The binder covers a surface of a Bacillales minor capsid protein made up of a lysine-rich N-terminal segment, neighbouring strands that carry hydrophobic and histidine side chains, and a strand edge that leads into a loop bearing a phenylalanine.

Target sequence: MSRLKPIPKKLLIHTVKYEEYLGSSRNGDIYADEITVNHVLIHPSFQVKRTIMGDDRQIKAVIFIDHKHSKPFAEMKPKSKVHFKGKDWIVNACAPIYAFSTTPHHYEVELI

Starting minibinder, 90 residues: QSLLPHLKVLERPSRALDRVVRFFRRNGATVREAAVVEVEPDEDDDEDDPNAGGPHLFVAWTRGGRRYMVWAHEKDADDVIRQYRAKFLQ

Folding the sequences together gives this model.
Amino acid sequence: MSRLKPIPKKLLIHTVKYEEYLGSSRNGDIYADEITVNHVLIHPSFQVKRTIMGDDRQIKAVIFIDHKHSKPFAEMKPKSKVHFKGKDWIVNACAPIYAFSTTPHHYEVELI
Amino acid sequence: QSLLPHLKVLERPSRALDRVVRFFRRNGATVREAAVVEVEPDEDDDEDDPNAGGPHLFVAWTRGGRRYMVWAHEKDADDVIRQYRAKFLQ
Repeated sequence: MSRLKPIPKKLLIHTVKYEEYLGSSRNGDIYADEITVNHVLIHPSFQVKRTIMGDDRQIKAVIFIDHKHSKPFAEMKPKSKVHFKGKDWIVNACAPIYAFSTTPHHYEVELI
Repeated sequence: QSLLPHLKVLERPSRALDRVVRFFRRNGATVREAAVVEVEPDEDDDEDDPNAGGPHLFVAWTRGGRRYMVWAHEKDADDVIRQYRAKFLQ
């Protein structure tokens, strides 16, 4: 049985910071403690979509998170924050991409 | 939005790619991307695997509301077809 390849590690050159959205309060949104997600690929996007904010916005970037090489391997929740190179982004969606296994091969995360 | 801009796409015909794509399309897949890409062996690959590097099939498709992809050596096309059959047709 040949093995399906992960995303090559040499493409996964980026590190991002992630704060998971936990909910809202009177004083604003509540986030979990920041974690570091290593070995991802962040790729610019120019698609315009109806977003979780209820309006049309450009998807500004997509993060690829690979099952083998990315640390940790976990989905990112909508409304969460991502920090990369001095910018803050909001997670719009996190799509699992499958191969022939029941668990995802990687995630594609949309940032607005 | 795609991994393809980051990959070295080989601009030549591939009977293996054509066979895989045709099989997937005949069996319920909407093929979104298909290419042969040149892959270098990863440092984590088995050094005895002759198929770790070289021309690989890159096929992305949707089926049943889910998104799928395969990334496998061109020589493994029959195995890719067999795995698709086992997952979706059996």

All structures described here, and all gains, losses and neutral effects, are computational estimates rather than measurements.

In the starting design, the binder's third strand makes backbone hydrogen bonds with target Y98 and K5. Its second helix gathers around target F100, and its acidic loop faces target K5, K9 and K10. Binder L3 and H6 cover target I7, L11, L41, H43 and F64. Every substitution below is made in the binder, and each mutant is built on and compared with the best design so far.

Modelling Q1->M suggests essentially unchanged binding to the target. The glutamine only grazes target S45, Q47 and V62, whereas methionine rests against target H43 and V62. This added packing at the tip of the chain brings no clear benefit, and the substitution is not kept.

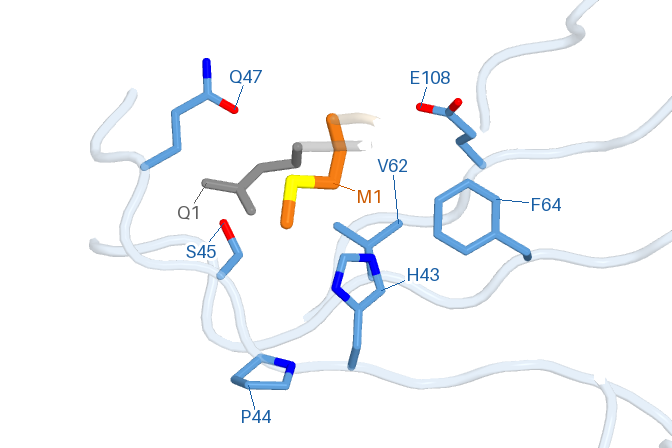
Q1->M near target H43, S45, Q47 and V62, with the old side chain in gray, the new one in orange and target residues in blue. Each close-up shows one of several predicted models, with close polar atoms joined by dashes; the discussion ignores those that don't recur across predictions.

The D45->E mutant is predicted to bind about as well as the starting design. In the acidic loop, aspartate forms a salt bridge with target K5, while the longer glutamate makes only marginal contact, and binder D44 loses its hydrogen bond to target H69. The exact bridge therefore seems dispensable, at least while the negative charge remains. D45 stays.

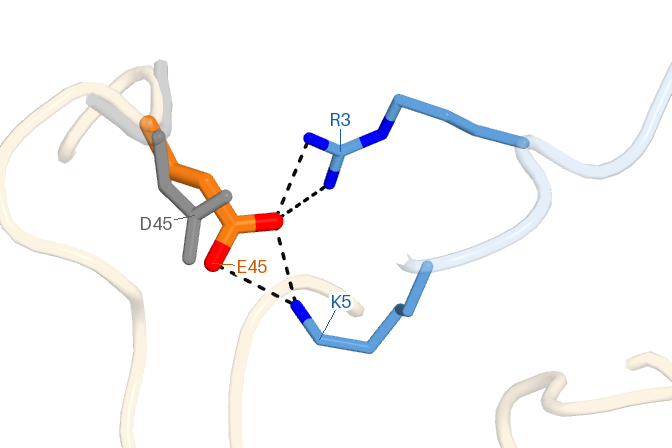
D45->E beside target R3 and K5.

D45->S amounts to a large downgrade in predicted binding and is discarded. Serine has no stable contact with the target, and target K5 trades binder D45 and A52 for polar contacts with binder D49, N51 and H56. Binder D44 also loses its bond to target H69, and binder W61 leaves target F100. Since glutamate is tolerated, the likely requirement here is a negative charge near the target's basic segment.

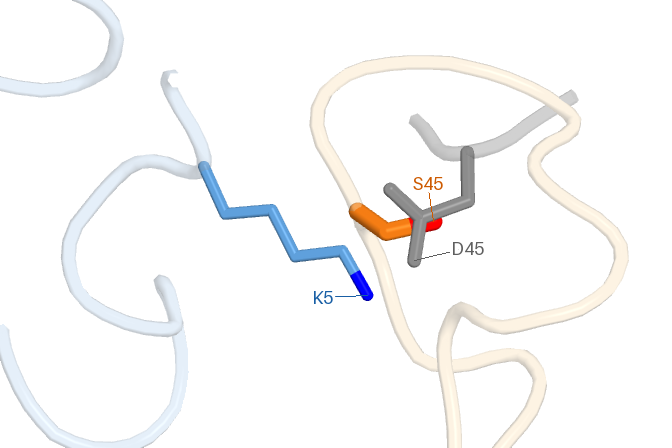
D45->S beside target K5.

Against the best design so far, M69->H underperforms in the predictions. On the third strand, both residues make the backbone hydrogen bond with target Y98 and lie against target I97, but histidine contacts target H106 in place of H105. The acidic loop gains contacts with target K9 and K10, while binder D44, W61 and W71 lose contacts with target H69, F100 and I7, respectively. A flexible, nonpolar side chain may suit this site better than a polar ring, and M69 is retained.

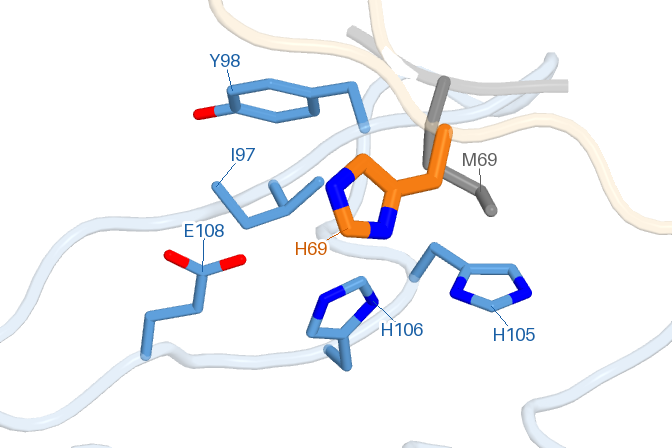
M69->H among target I97, Y98, H105 and H106.

Modelling A52->D suggests much poorer binding. At this loop position, aspartate preserves alanine's backbone hydrogen bond to target K5 and adds a salt bridge to it, but binder D45 loses its own bridge to that lysine. Binder D44 and W61 lose their contacts with target H69 and F100, although binder Y84 and K87 gain hydrogen bonds to the target backbone at A99 and F100. The extra carboxylate may disturb a loop already rich in acids. It is not kept.

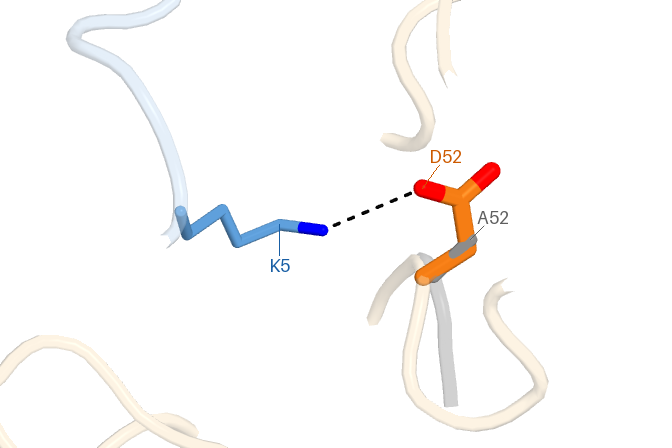
A52->D beside target K5.

The D76->Q mutant is predicted to bind worse and is dropped. Aspartate, in the loop before the second helix, lies against target S2, whereas glutamine only brushes target M1 and S2. This small change in contact does not clearly account for the loss.

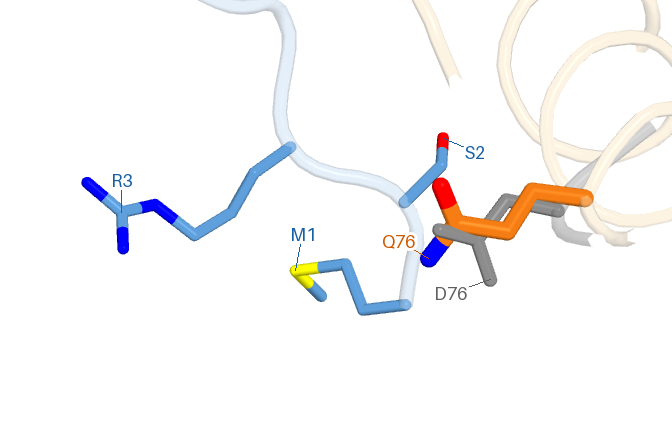
D76->Q beside target M1, S2 and R3.

A52->E is a large downgrade in computed binding and is set aside. Glutamate makes no lasting target contact, so alanine's backbone bond to target K5 disappears, along with that lysine's contacts with binder D45 and H56. Gains elsewhere, including a salt bridge from binder E47 to target K68, do not compensate. Both acids at this position appear to upset the loop, whether through charge or bulk.

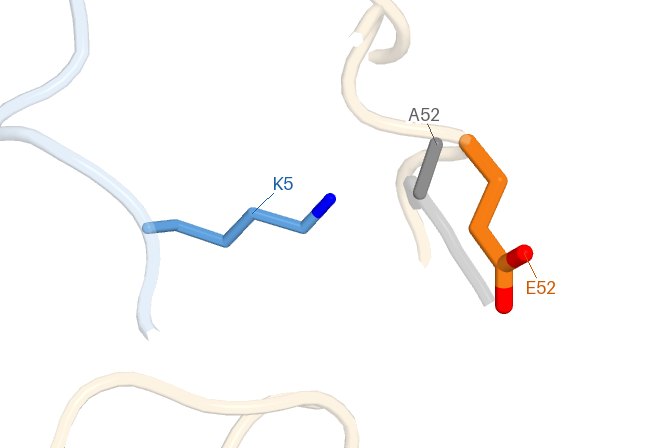
A52->E beside target K5.

N51->E falls far short of the best design so far in the predictions. The loop asparagine has only a glancing contact with target K5, and the glutamate mutant cannot be placed on the target with confidence, so there are no new contacts to interpret. Repulsion within the acidic loop is one possible cause. N51 stays.

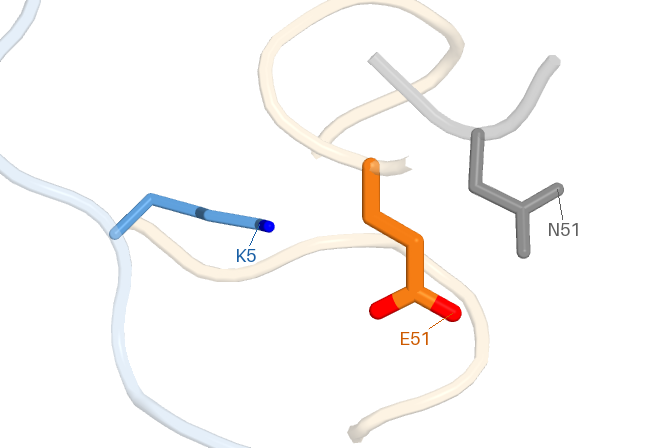
N51->E beside target K5.

Modelling A52->S suggests little change in binding. Serine makes the same backbone hydrogen bond to target K5 as alanine. Set beside the two acids, this points to a preference for a small, uncharged residue here. Alanine is retained.

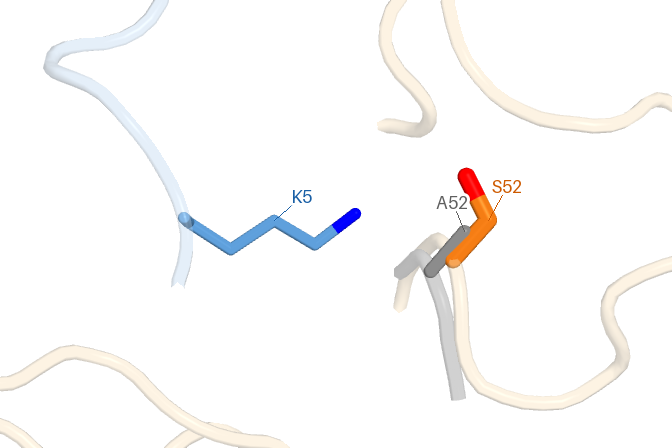
A52->S beside target K5.

For the D42->M mutant, the predicted interface is weaker. Aspartate in the acidic loop forms a hydrogen bond to the backbone of target K9, which methionine gives up for packing against target P6 and P8. Binder W61 and V70 lose contact with target F100 and L4, while binder Y84 gains a bond to the target A99 backbone. Nonpolar contact seems a poor replacement for the hydrogen bond, and D42 stays.

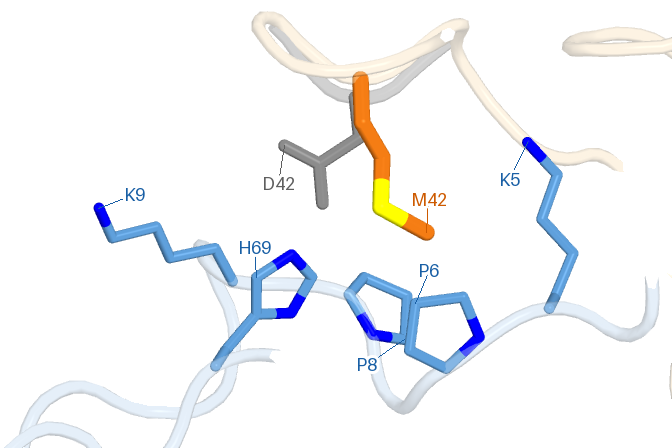
D42->M near target P6, P8, K9 and H69.

A60->S is an upgrade in predicted binding and is carried forward into all later mutants. Neither alanine nor serine at this second-strand position has a persistent target contact, and the only change noted elsewhere is that binder W71 leaves target I7. The contacts do not explain the gain, which may arise within the binder's own fold.

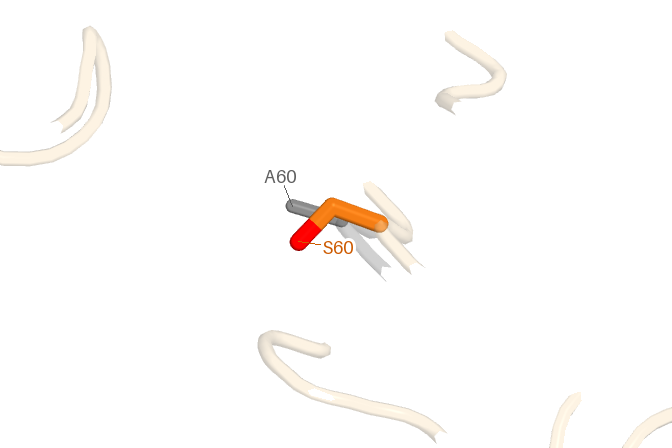
A60->S, with no target residue near enough to be drawn.

Against the best design so far, now carrying S60, Y68->V is computed to underperform by a wide margin. Tyrosine on the third strand rests on target Y98, and valine touches both target Y98 and A99. However, binder W61 and V70 lose target F100 and binder M69 loses target I97, even as binder Y84 and K87 gain bonds to the target backbone. The large aromatic ring may support the surrounding packing in a way valine cannot. Y68 is retained.

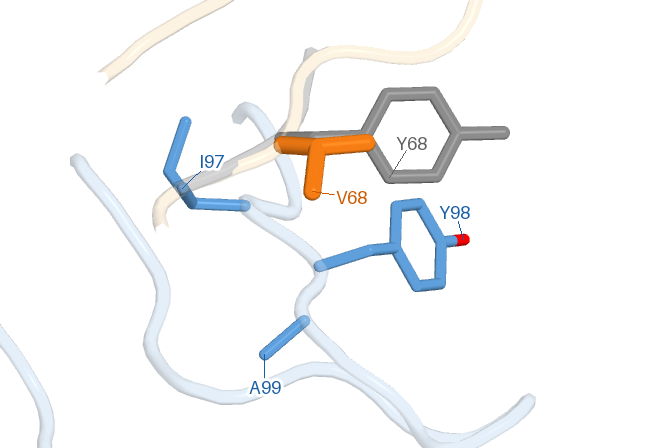
Y68->V beside target I97, Y98 and A99.

Modelling D42->Q suggests unchanged binding. Glutamine preserves aspartate's hydrogen bond to the target K9 backbone and adds contact with target P8, while binder D44 and D46 gain salt bridges to target K68 and R3. Taken with the methionine result, this implies that hydrogen bonding matters more here than charge. The substitution is not kept.

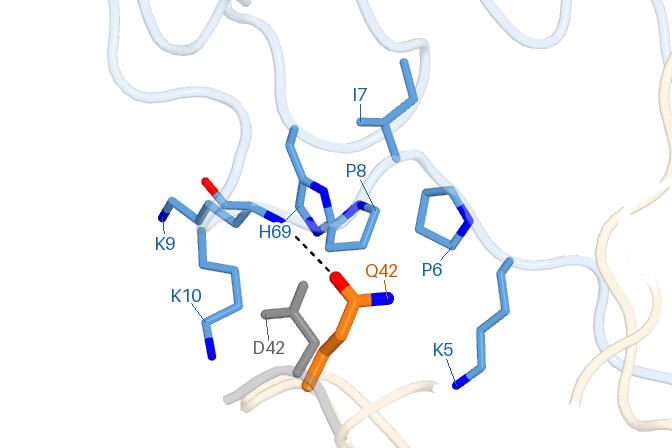
D42->Q near target P8, K9, K10 and H69.

The D76->A mutant is expected to bind no differently and is not adopted. Alanine retains only a trace of aspartate's contact with target S2, while binder Q1 and H6 gain hydrogen bonds to target E110 and H43. Neither the charge nor the contact at position 76 seems essential, so the penalty for glutamine may reflect its greater length.

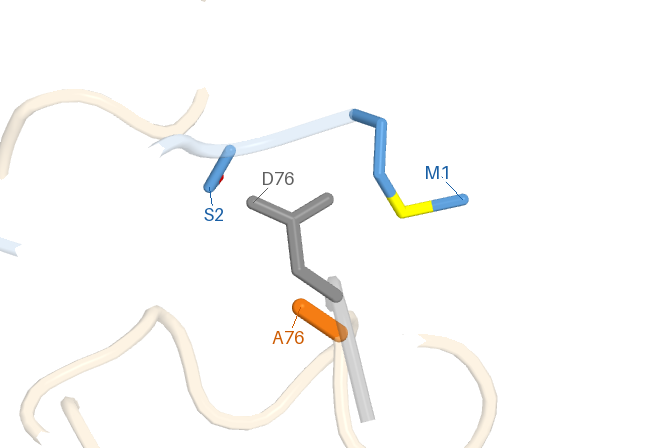
D76->A beside target M1 and S2.

W71->L is an upgrade in modelled binding and joins A60->S in the best design so far. Like tryptophan, leucine on the third strand pairs with the backbone of target K5 and lies against target K5 and P8. Binder L7 now reaches target P8, binder E40 packs against target K10, and binder M69 shifts from target I97 and H105 to H106. The smaller hydrophobic side chain may let the target's N-terminal segment settle closer to the binder.

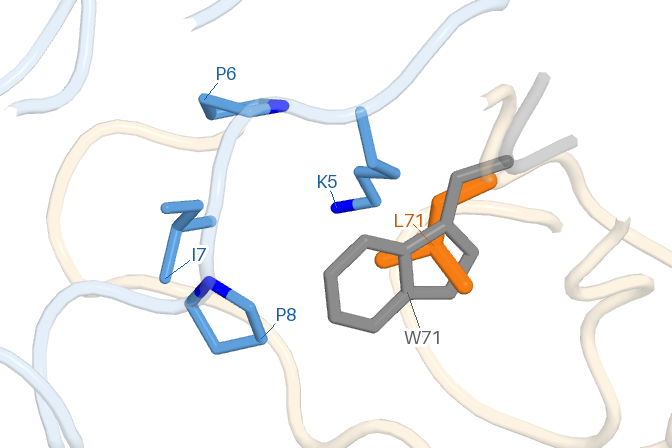
W71->L beside target K5, P6, I7 and P8.

Q1->Y matches the best design so far in the predictions. In this background, glutamine forms hydrogen bonds with target Q47 and E110 and rests against target V62 and E110. Tyrosine keeps the bond to target E110 and spreads across target Q47, V62 and E108, and binder H6 gains a bond to target H43. The broader coverage gives no clear advantage, so Q1 stays.

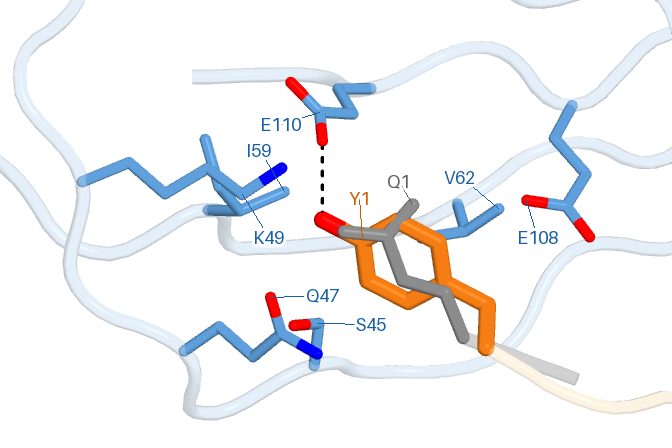
Q1->Y near target Q47, V62, E108 and E110.

Modelling Q83->L suggests about the same binding. On the second helix, glutamine lies against target F100, and leucine contacts both target F100 and L4. Binder M69 regains target H105, but binder V70 loses target L4 and A99, so packing may be redistributed more than increased. Q83 is retained.

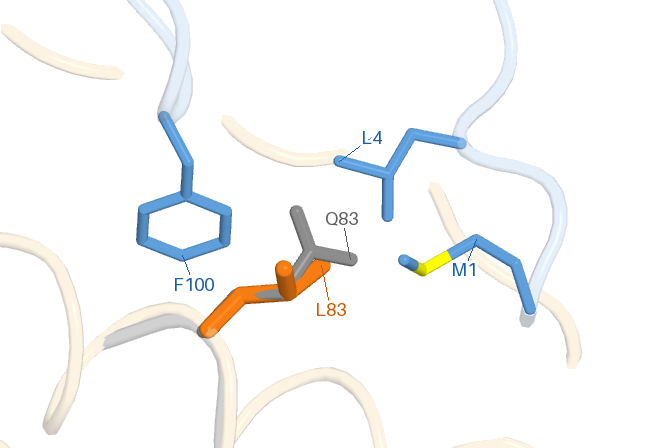
Q83->L among target M1, L4 and F100.

For the E43->R mutant, predicted binding is essentially unchanged. Arginine loses glutamate's salt bridge with target K9 and finds no regular partner. Target K5 also exchanges its contacts with binder D45 and A52 for hydrogen bonds with binder N51 and H56. The loop apparently tolerates a charge reversal here, and some reshuffling around the lysine is not harmful in itself. E43 stays.

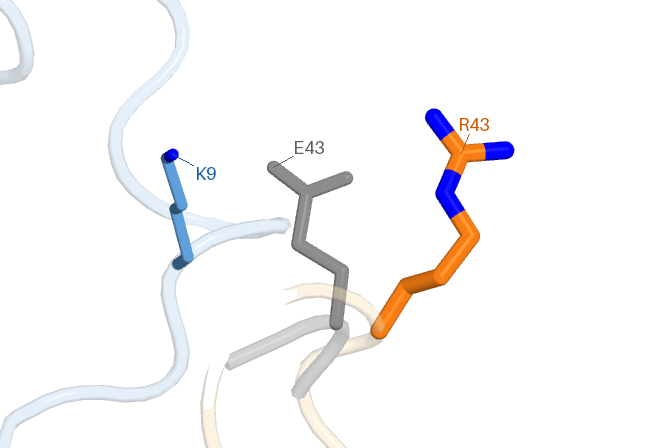
E43->R beside target K9.

Q1->D is a neutral substitution for predicted binding and is not kept. Aspartate keeps glutamine's contacts with target Q47 and V62 but bonds to target S45 in place of E110, and binder H6 gains a bond to target H43. With methionine and tyrosine also tolerated, this terminal position appears to have little chemical preference.

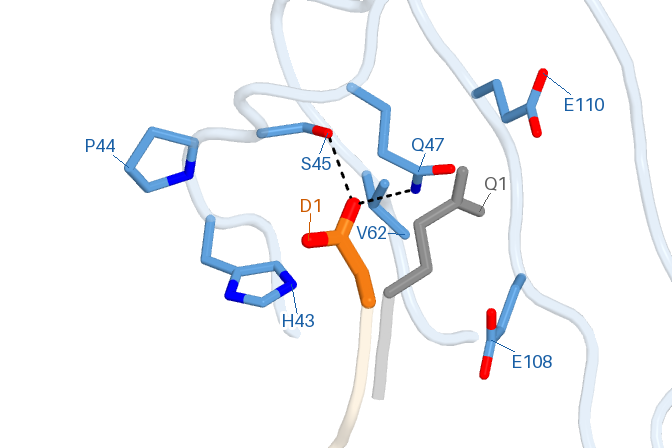
Q1->D near target S45, Q47, V62 and E110.

The best design overall is A60->S + W71->L. It is predicted to bind far better than the starting design, and its interface is modelled with confidence.

Final sequence: QSLLPHLKVLERPSRALDRVVRFFRRNGATVREAAVVEVEPDEDDDEDDPNAGGPHLFVSWTRGGRRYMVLAHEKDADDVIRQYRAKFLQ

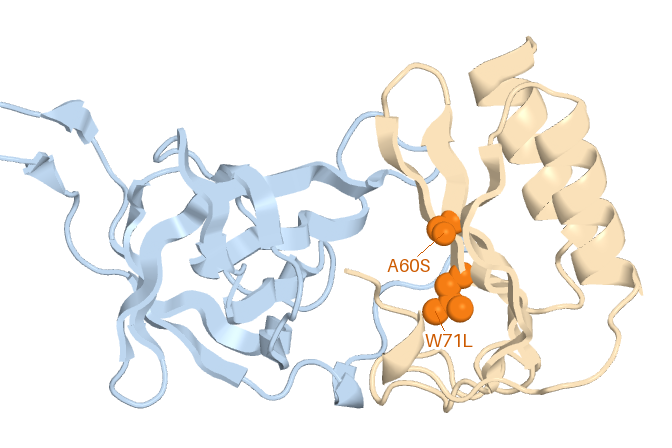
The final complex, with the target in pale blue, the binder in pale orange and the side chains of A60->S + W71->L as orange spheres.

The predictions favor a binder whose third strand pairs with the target backbone, through binder R67 and M69 at target Y98 and through binder L71 at target K5. Along this strand they prefer tyrosine to valine at 68, methionine to histidine at 69, and leucine to the bulkier tryptophan at 71. Serine is preferred to alanine at binder position 60, for reasons the contacts leave open. In the final model, binder W61, V70, V80, Q83, Y84, K87 and F88 surround target F100, binder R67 forms a salt bridge with target E108, and binder L3, H6 and L7 cover the patch around target I7, P8, L11 and F64. Of these, only position 83 is varied, and it accepts leucine.

In the binder's acidic loop, the predictions favor well-placed charge over more charge: an acid at 45, a hydrogen-bonding side chain at 42, and a small neutral residue at 52. Binder positions 1 and 43 tolerate the substitutions tried. The changes to avoid, on these estimates, are glutamate at 51, either acid at 52, serine at 45 and valine at 68, with smaller penalties for methionine at 42, histidine at 69 and glutamine at 76.